The target is a DUF2203 domain-containing protein from Calditrichota.

Target sequence: MNYRHDKHFTIAEAIQSLYNHHSIIEKMQVLSQQLLSSGYDIRQHRSVPAKQTLPKEFTQLLDVIRKLESAGILVKDIEQGIVDFPHLRENGDEVYLCFKLGEELIQYWHSLDGGFISRQLLDQI

Starting minibinder: MDEILRLFVKIMFNFPLDATDEEMDEEFKEEGSEIDSLKEAVEYLVDNFDFNSVEELVEYLKQ

Structure prediction before any mutation:
Amino acid sequence: MNYRHDKHFTIAEAIQSLYNHHSIIEKMQVLSQQLLSSGYDIRQHRSVPAKQTLPKEFTQLLDVIRKLESAGILVKDIEQGIVDFPHLRENGDEVYLCFKLGEELIQYWHSLDGGFISRQLLDQI
Amino acid sequence: MDEILRLFVKIMFNFPLDATDEEMDEEFKEEGSEIDSLKEAVEYLVDNFDFNSVEELVEYLKQ
């Protein structure tokens, strides 16, 4: 069986990993907001802004995203703080456990192709 | 290519963070802009931010 991801979390592992990385996810959102308030909107353009100095906050943002990805956590939306945890269902299907800043626990999942809007409560996983 | 360059291009050109190199190359070609590939996007960013080389950009991004 060829899976898209090398690392898969059990639900318990994802909850523990979320606890360990929650402040990093918050920092990611804060850095995005700081860049926006200084006039640097990283998520609104297909084209690069006209020549300007690359802010130090941008390298910090890349660092926190890399930390999350090195832990196996997939960043899906920087500004809203949406992350996914690859998971194997009992039937062998590869899916994403999904969390958004402001939620208390990992309560949702969706298919690899379904995205955030298609999330279902864990009781149907 | 260094993974930080891929991440940088994805953010600067608003690609999904899980986009493959092939997906990015295809999108660049379909847009019809002056940038036709991931490699050209990196070269553009090096010039746009006044770095002297791809290596200098990588060093900056990793600090």

All structures and effects on binding described here are computed predictions, plausible but unmeasured.

## Mutant 1: I11V, M12L, F49Y

In the binder's first helix, Ile11 lay against target Ile42, Phe58 and Ile78, and Met12 against target Tyr40, Val48 and Phe58. Phe49, in its third helix, touched target Val48, Gln52 and Leu54. With I11V, M12L and F49Y, the modelled interface improved, and this mutant became the working design.

Val11 traded target Ile42 for Leu62, Leu12 kept only Phe58, and Tyr49 traded Val48 for Thr53. Binder Phe8 gained target Leu62, while binder Phe13 lost a backbone hydrogen bond to target Arg46. Smaller side chains may have seated the first helix better, but no edit can be credited individually.

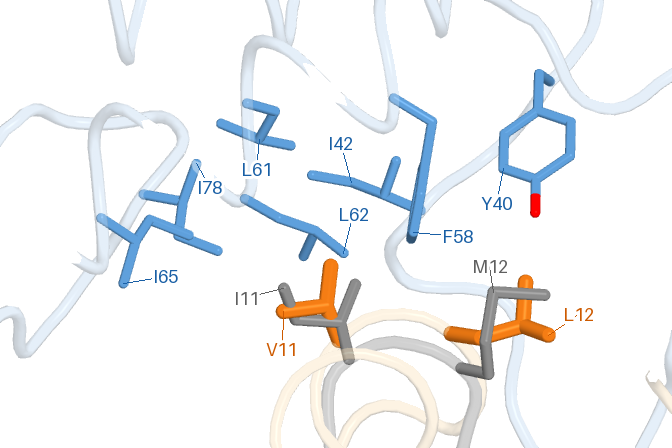
I11V and M12L near target Ile42, Phe58, Leu62 and Ile78, with old side chains gray, new ones orange and target residues blue. Each close-up shows one of several predicted models, with close polar atoms joined by dashes; a bond that most other predictions lack is treated as absent in the text.

## Mutant 2: N48K

Binder Asn48, in the third helix, hydrogen-bonded to the backbone of target Pro49. N48K left the modelled interface essentially unchanged and was not kept. Lysine preserved that bond and added packing against target Val48, apparently to little benefit.

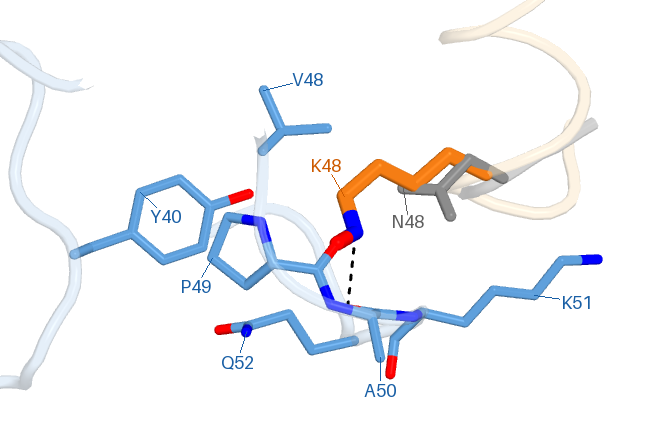
N48K beside target Val48, Pro49 and Lys51.

## Mutant 3: F8L, L45K, Y49W

The binder's Phe8, in the first helix, contacted target Leu54, Phe58 and Leu62. Its Leu45, in the third, rested on target Val48, and its Tyr49 on target Gln52, Thr53 and Leu54. The modelled interface deteriorated, so the working design stayed.

Leu8 reached only target Phe58, Lys45 found no lasting partner, and Trp49 exchanged Thr53 for Pro55 and Phe58. Binder Ile4 lost target Leu62, and binder Tyr60 lost its hydrogen bond to the target's Leu54 backbone. Thinner hydrophobic packing was a plausible cause.

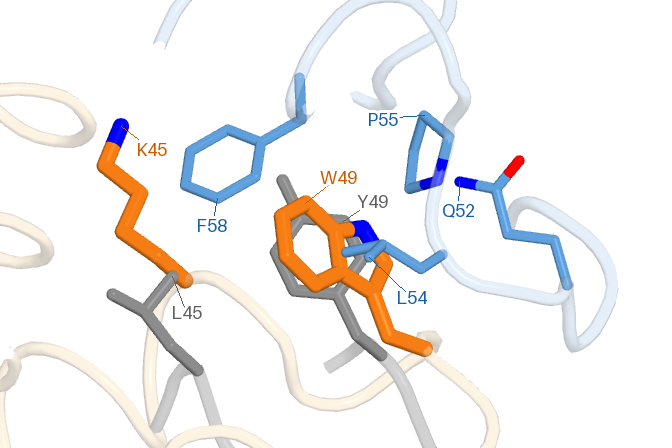
Y49W and L45K with target Gln52, Leu54, Pro55 and Phe58, the old binder superimposed on the new pose.

## Mutant 4: D50N

Asp50, in a binder loop, formed a salt bridge with target Lys51. Removing its charge with D50N made no appreciable difference to the modelled interface, and the edit was dropped. Asn50 only grazed the lysine, suggesting that the bridge had contributed little.

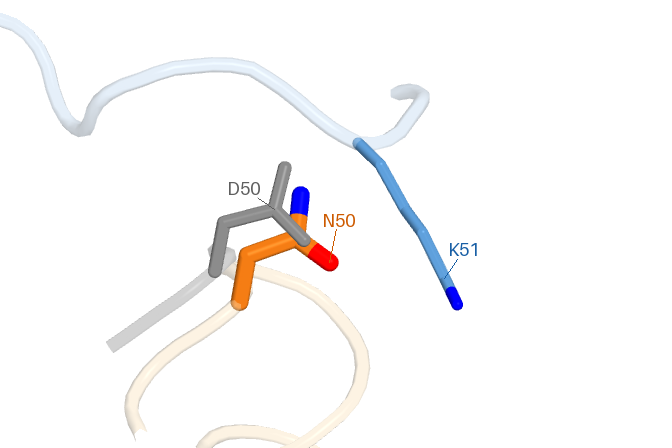
D50N next to target Lys51.

## Mutant 5: F28D, Y44W, L45Y

Binder Phe28, in the second helix, had no consistent target contact, while Tyr44 and Leu45 in the third both leaned on target Val48. The modelled interface deteriorated sharply, and the mutant was discarded.

No reliable pose emerged, so contacts could not explain the result. Swapping an aromatic ring for a charge might have disturbed the binder's own core, or the larger rings at 44 and 45 might not have fitted.

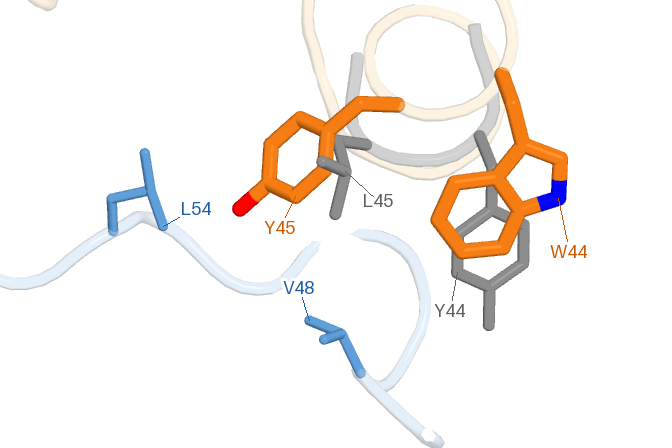
Y44W and L45Y with target Val48 and Leu54.

## Mutant 6: L17H, S33Y, K62A

In the binder's loops, Leu17 touched target Val75 and Ser33 brushed target Arg46. Binder Lys62, in the fourth helix, sat near the similarly charged target Arg66. Together the edits made the modelled interface deteriorate, and none was kept.

His17 moved to target Glu69 and Leu74, Tyr33 lay against Arg46, and Ala62 hardly met Arg66. Losing the hydrophobic contact with target Val75 may have outweighed any relief from charge repulsion.

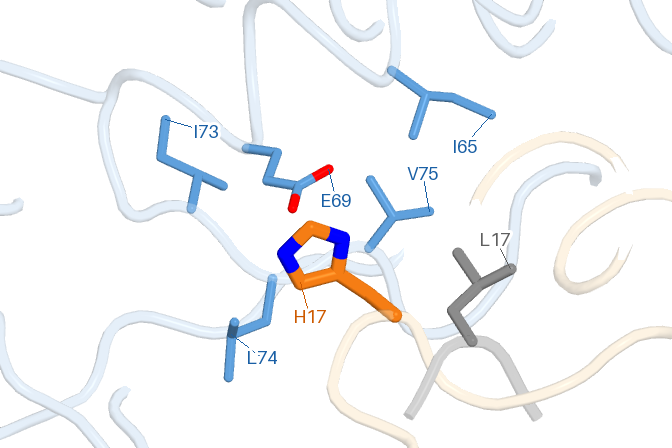
L17H among target Glu69, Leu74 and Val75.

## Mutant 7: I4W

Ile4, early in the binder's first helix, packed against target Leu62 and Arg66. I4W brought a large deterioration in the modelled interface and was rejected.

Tryptophan kept both partners and added target Asp63, and binder Asn14 gained target His45. The contacts alone did not account for the loss, though the broad indole ring may have been too bulky between the helices.

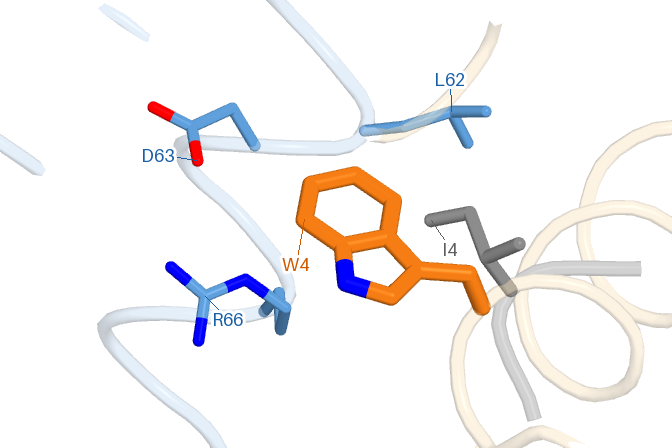
I4W against target Leu62, Asp63 and Arg66.

## Mutant 8: F8M, L12I, Y49L

Binder Phe8 covered target Leu54, Phe58 and Leu62, binder Leu12 met target Phe58, and binder Tyr49 lay along target Gln52, Thr53 and Leu54. The modelled interface held level, leaving the working design in place.

Met8 retained the ring's partners, Ile12 added a backbone-to-backbone hydrogen bond with target Gln44, and Leu49 lost target Thr53. The edits could have been individually neutral or mutually offsetting.

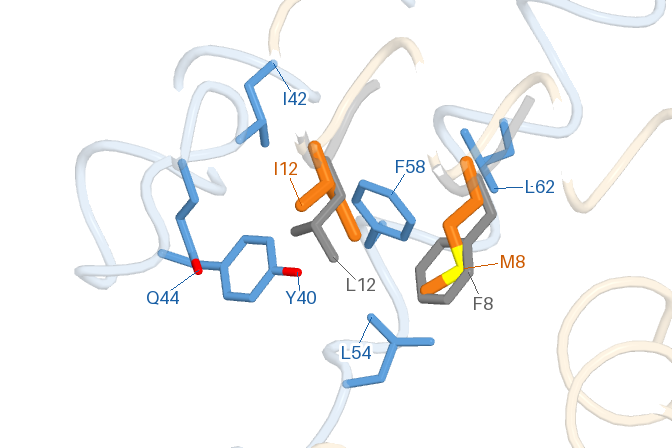
L12I and F8M near target Gln44, Leu54, Phe58 and Leu62.

## Mutant 9: F8M

Here F8M alone replaced the binder ring that touched target Leu54, Phe58 and Leu62. The modelled interface improved, making this the working design.

Met8 held target Leu54 and Phe58 but not Leu62. Binder Leu17, Tyr49 and Leu61 gained target Glu69, Tyr40 and Phe58 respectively, while binder Asn14 lost target Arg43. Flexible, unbranched methionine probably let its surroundings settle better than a rigid ring did. By inference, L12I and Y49L together had cancelled this benefit in mutant 8.

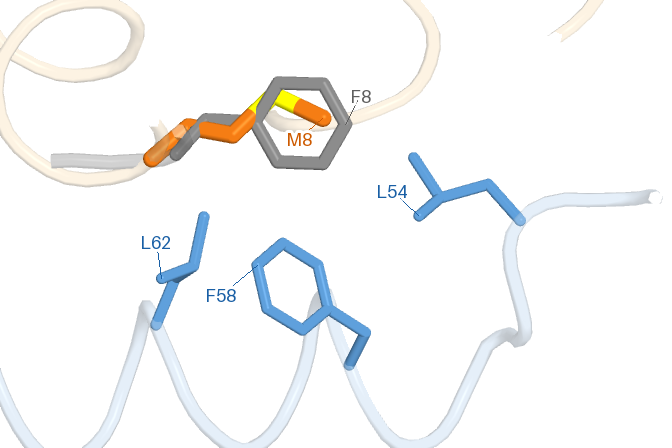
F8M with target Leu54, Phe58 and Leu62.

## Mutant 10: M8L

Binder Met8 sat against target Leu54 and Phe58. With M8L, the modelled interface deteriorated severely, so methionine stayed.

Leu8 touched target Phe58 and Leu62 but missed Leu54, as it had in mutant 3. The recently gained contacts of binder Leu17 and Leu61 also vanished. Leucine is hydrophobic too, but its shorter, branched shape seemed unable to reach across this patch.

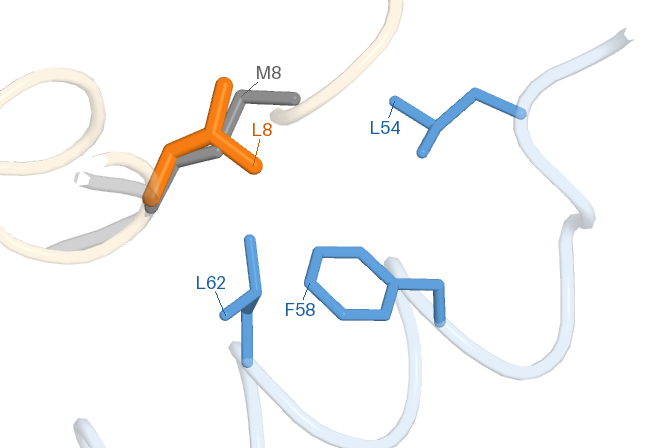
M8L with target Leu54, Phe58 and Leu62.

## Mutant 11: A19W, N48Y, Y49T

Ala19, in a binder loop, had no regular partner, and binder Asn48 skimmed the target loop from Pro49 to Gln52. Binder Tyr49 hydrogen-bonded to target Tyr40 and packed against Tyr40, Gln52, Thr53 and Leu54. A deterioration in the modelled interface followed, and the edits were set aside.

Trp19 found no stable contact. Tyr48 lay on target Pro49, Ala50 and Gln52 and hydrogen-bonded to Gln52, but Thr49 kept only Leu54. Losing the ring and its far-reaching hydroxyl at 49 may have cost more than position 48 gained.

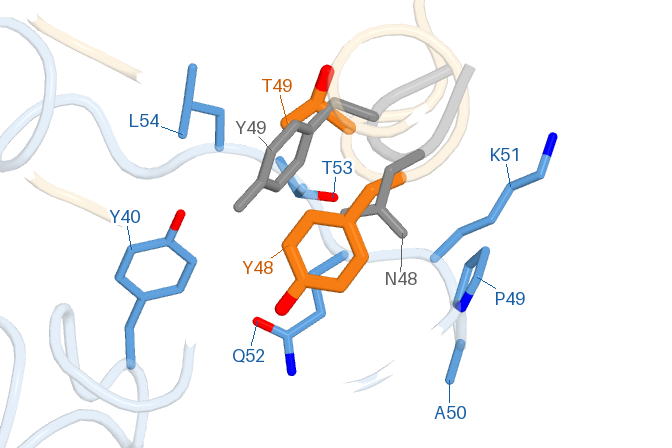
N48Y and Y49T near target Tyr40, Pro49, Gln52 and Leu54.

## Mutant 12: A19M, E27Q, Y60W

Neither binder Ala19 nor Glu27, in the second helix, touched the target consistently. Binder Tyr60, in the fourth helix, contacted target Leu54 and Thr59 and hydrogen-bonded to the Leu54 backbone. The modelled interface scarcely changed, and the working design was retained.

Met19 and Gln27 likewise had no lasting partners. Trp60 kept the packing without the hydrogen bond, hinting that the aromatic surface mattered more than the hydroxyl.

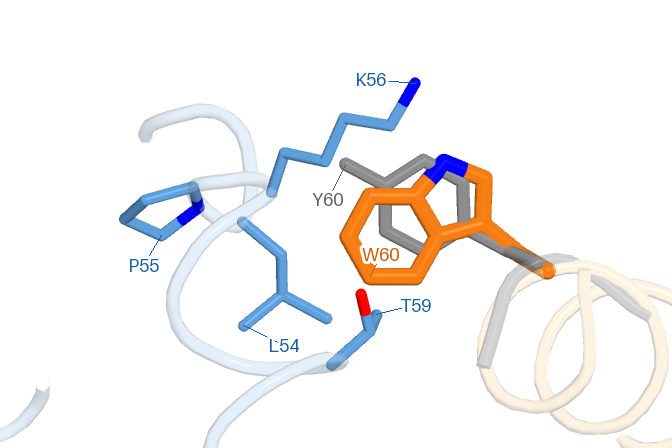
Y60W beside target Leu54 and Thr59.

## Mutant 13: V11A

Binder Val11 nestled among target Phe58, Leu62 and Ile78. V11A caused the modelled interface to deteriorate greatly and was not adopted.

Alanine made only glancing contact with target Phe58, Leu61 and Ile78, and the pose shifted. New contacts appeared, including a salt bridge from binder Asp18 to target Lys76, but binder Ile4 and Leu7 lost target Arg66. A methyl group was probably too small to fill this hydrophobic hollow and hold the helix in place.

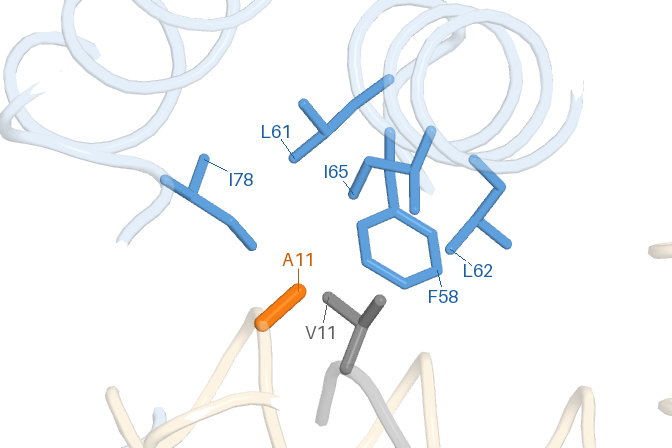
V11A among target Phe58, Leu61, Leu62 and Ile78.

## Mutant 14: F15I, D18E

In the loop after the binder's first helix, Phe15 lightly touched target Arg46, and Asp18 formed a salt bridge with target Arg4. The modelled interface improved, and both edits entered the working design.

Ile15 still only brushed target Arg46. Glu18 bridged to target Lys76, packed against His5 and made a backbone hydrogen bond to Arg4. Binder Met8 gained target Leu62, while binder Leu61 lost target Phe58. Glutamate's extra methylene may have suited this basic patch, although F15I could also have contributed.

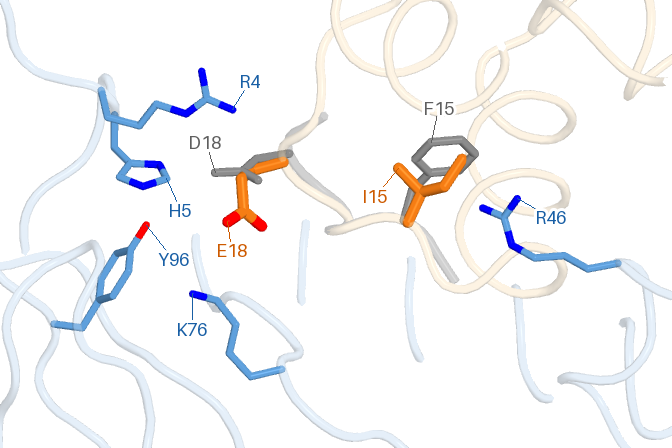
D18E and F15I with target Arg4, His5, Arg46 and Lys76.

## Mutant 15: L12M, L45Y

Binder Leu12 now contacted target Ile42, His45 and Phe58, while binder Leu45 just grazed target His45. The modelled interface deteriorated steeply, and neither edit was kept.

Met12 held only target Phe58, and Tyr45 hardly reached Val48. Binder Met8 lost target Leu54, and target Arg4 lost its hydrogen bond with binder Glu18 and its salt bridge with binder Glu23. Such scattered losses suggested a poorer overall fit, for which either edit could have been responsible.

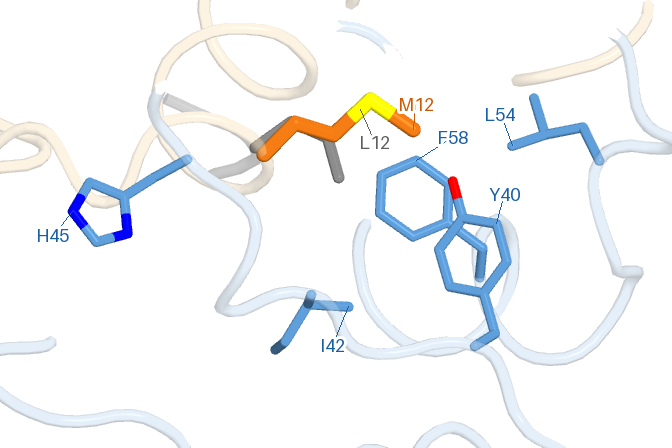
L12M near target Ile42, His45 and Phe58.

## Mutant 16: M8F

M8F restored the original ring where binder Met8 touched target Leu54, Phe58 and Leu62. The modelled interface suffered a large deterioration, so the working design kept methionine.

Phe8 had the same partners, but binder Leu12 lost target Ile42, binder Leu17 lost target Glu69, and binder Phe13 lost the backbone hydrogen bond to target Arg46 that it had regained. Despite some new contacts elsewhere, the stiff ring seemed to hinder its neighbours' fit, consistent with mutant 9.

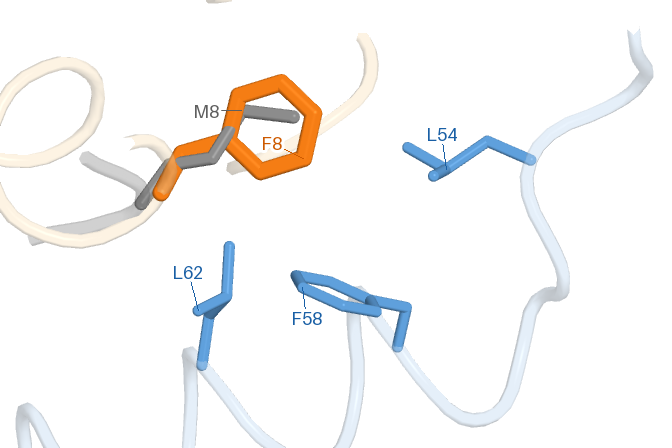
M8F with target Leu54, Phe58 and Leu62.

## Mutant 17: D50N

In this working design, binder Asp50 made only slight contact with target Lys51. D50N again left the modelled interface about level and was not carried forward.

Asn50 stayed at the lysine's fringe. Some contacts with target Arg46 and Pro49 lapsed without evident cost, and the charge at binder position 50 again appeared dispensable.

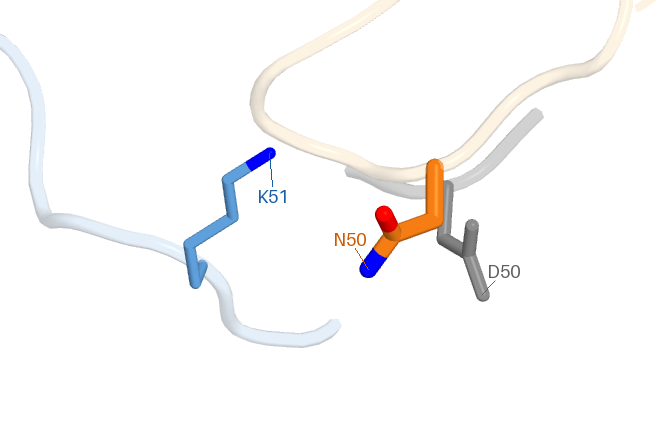
D50N beside target Lys51.

## Mutant 18: Y44L, D47E

In the binder's third helix, Tyr44 rested on target His45 and Pro49, and Asp47 made a salt bridge and a backbone hydrogen bond with target Lys51. No real change came in the modelled interface, and the working design stood.

Leu44 had no persistent contact, Glu47 kept only the backbone bond, and binder Asn48 lost its hydrogen bond to the target's Ala50 backbone. These interactions with the target loop probably carried little weight.

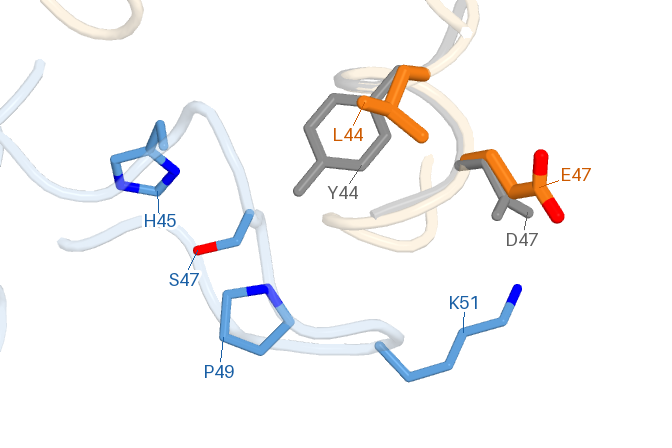
Y44L and D47E near target His45, Pro49 and Lys51.

## What the predictions favor

The best design was mutant 14, carrying F8M, I11V, M12L, F15I, D18E and F49Y. Its interface was confidently modelled and greatly improved over the starting one.

Final sequence: MDEILRLMVKVLFNIPLEATDEEMDEEFKEEGSEIDSLKEAVEYLVDNYDFNSVEELVEYLKQ

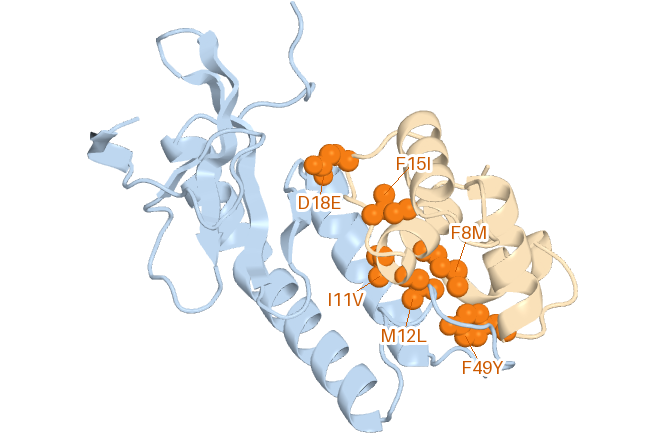
The final complex, with the target pale blue, the binder pale orange and side chains that differ from the start as orange spheres.

The predictions favored a first helix of medium-sized hydrophobic side chains fitted against target Leu54, Phe58, Leu62 and Ile78. The clearest preferences were flexible methionine at binder position 8, valine over alanine at 11, and isoleucine over tryptophan at 4. Binder Leu7 and Leu12 extended this surface toward target Ile65 and Ile42.

Around that core, the models favored tyrosine at binder position 49, reaching target Tyr40, His45 and Leu54, and glutamate at 18, facing target Arg4, His5 and Lys76. Both arrived with other edits, so their support was less direct. Binder Leu17 covered target Val75, and either tyrosine or tryptophan appeared acceptable at 60. Salt bridges to target Lys51 seemed optional.

The predictions argued against bulk at binder position 4, leucine or phenylalanine at 8, and a cavity at 11. Replacing binder Leu45 also went badly each time, though never in isolation. Overall, this target appeared to reward well-matched shape in its hydrophobic patch more than extra contacts.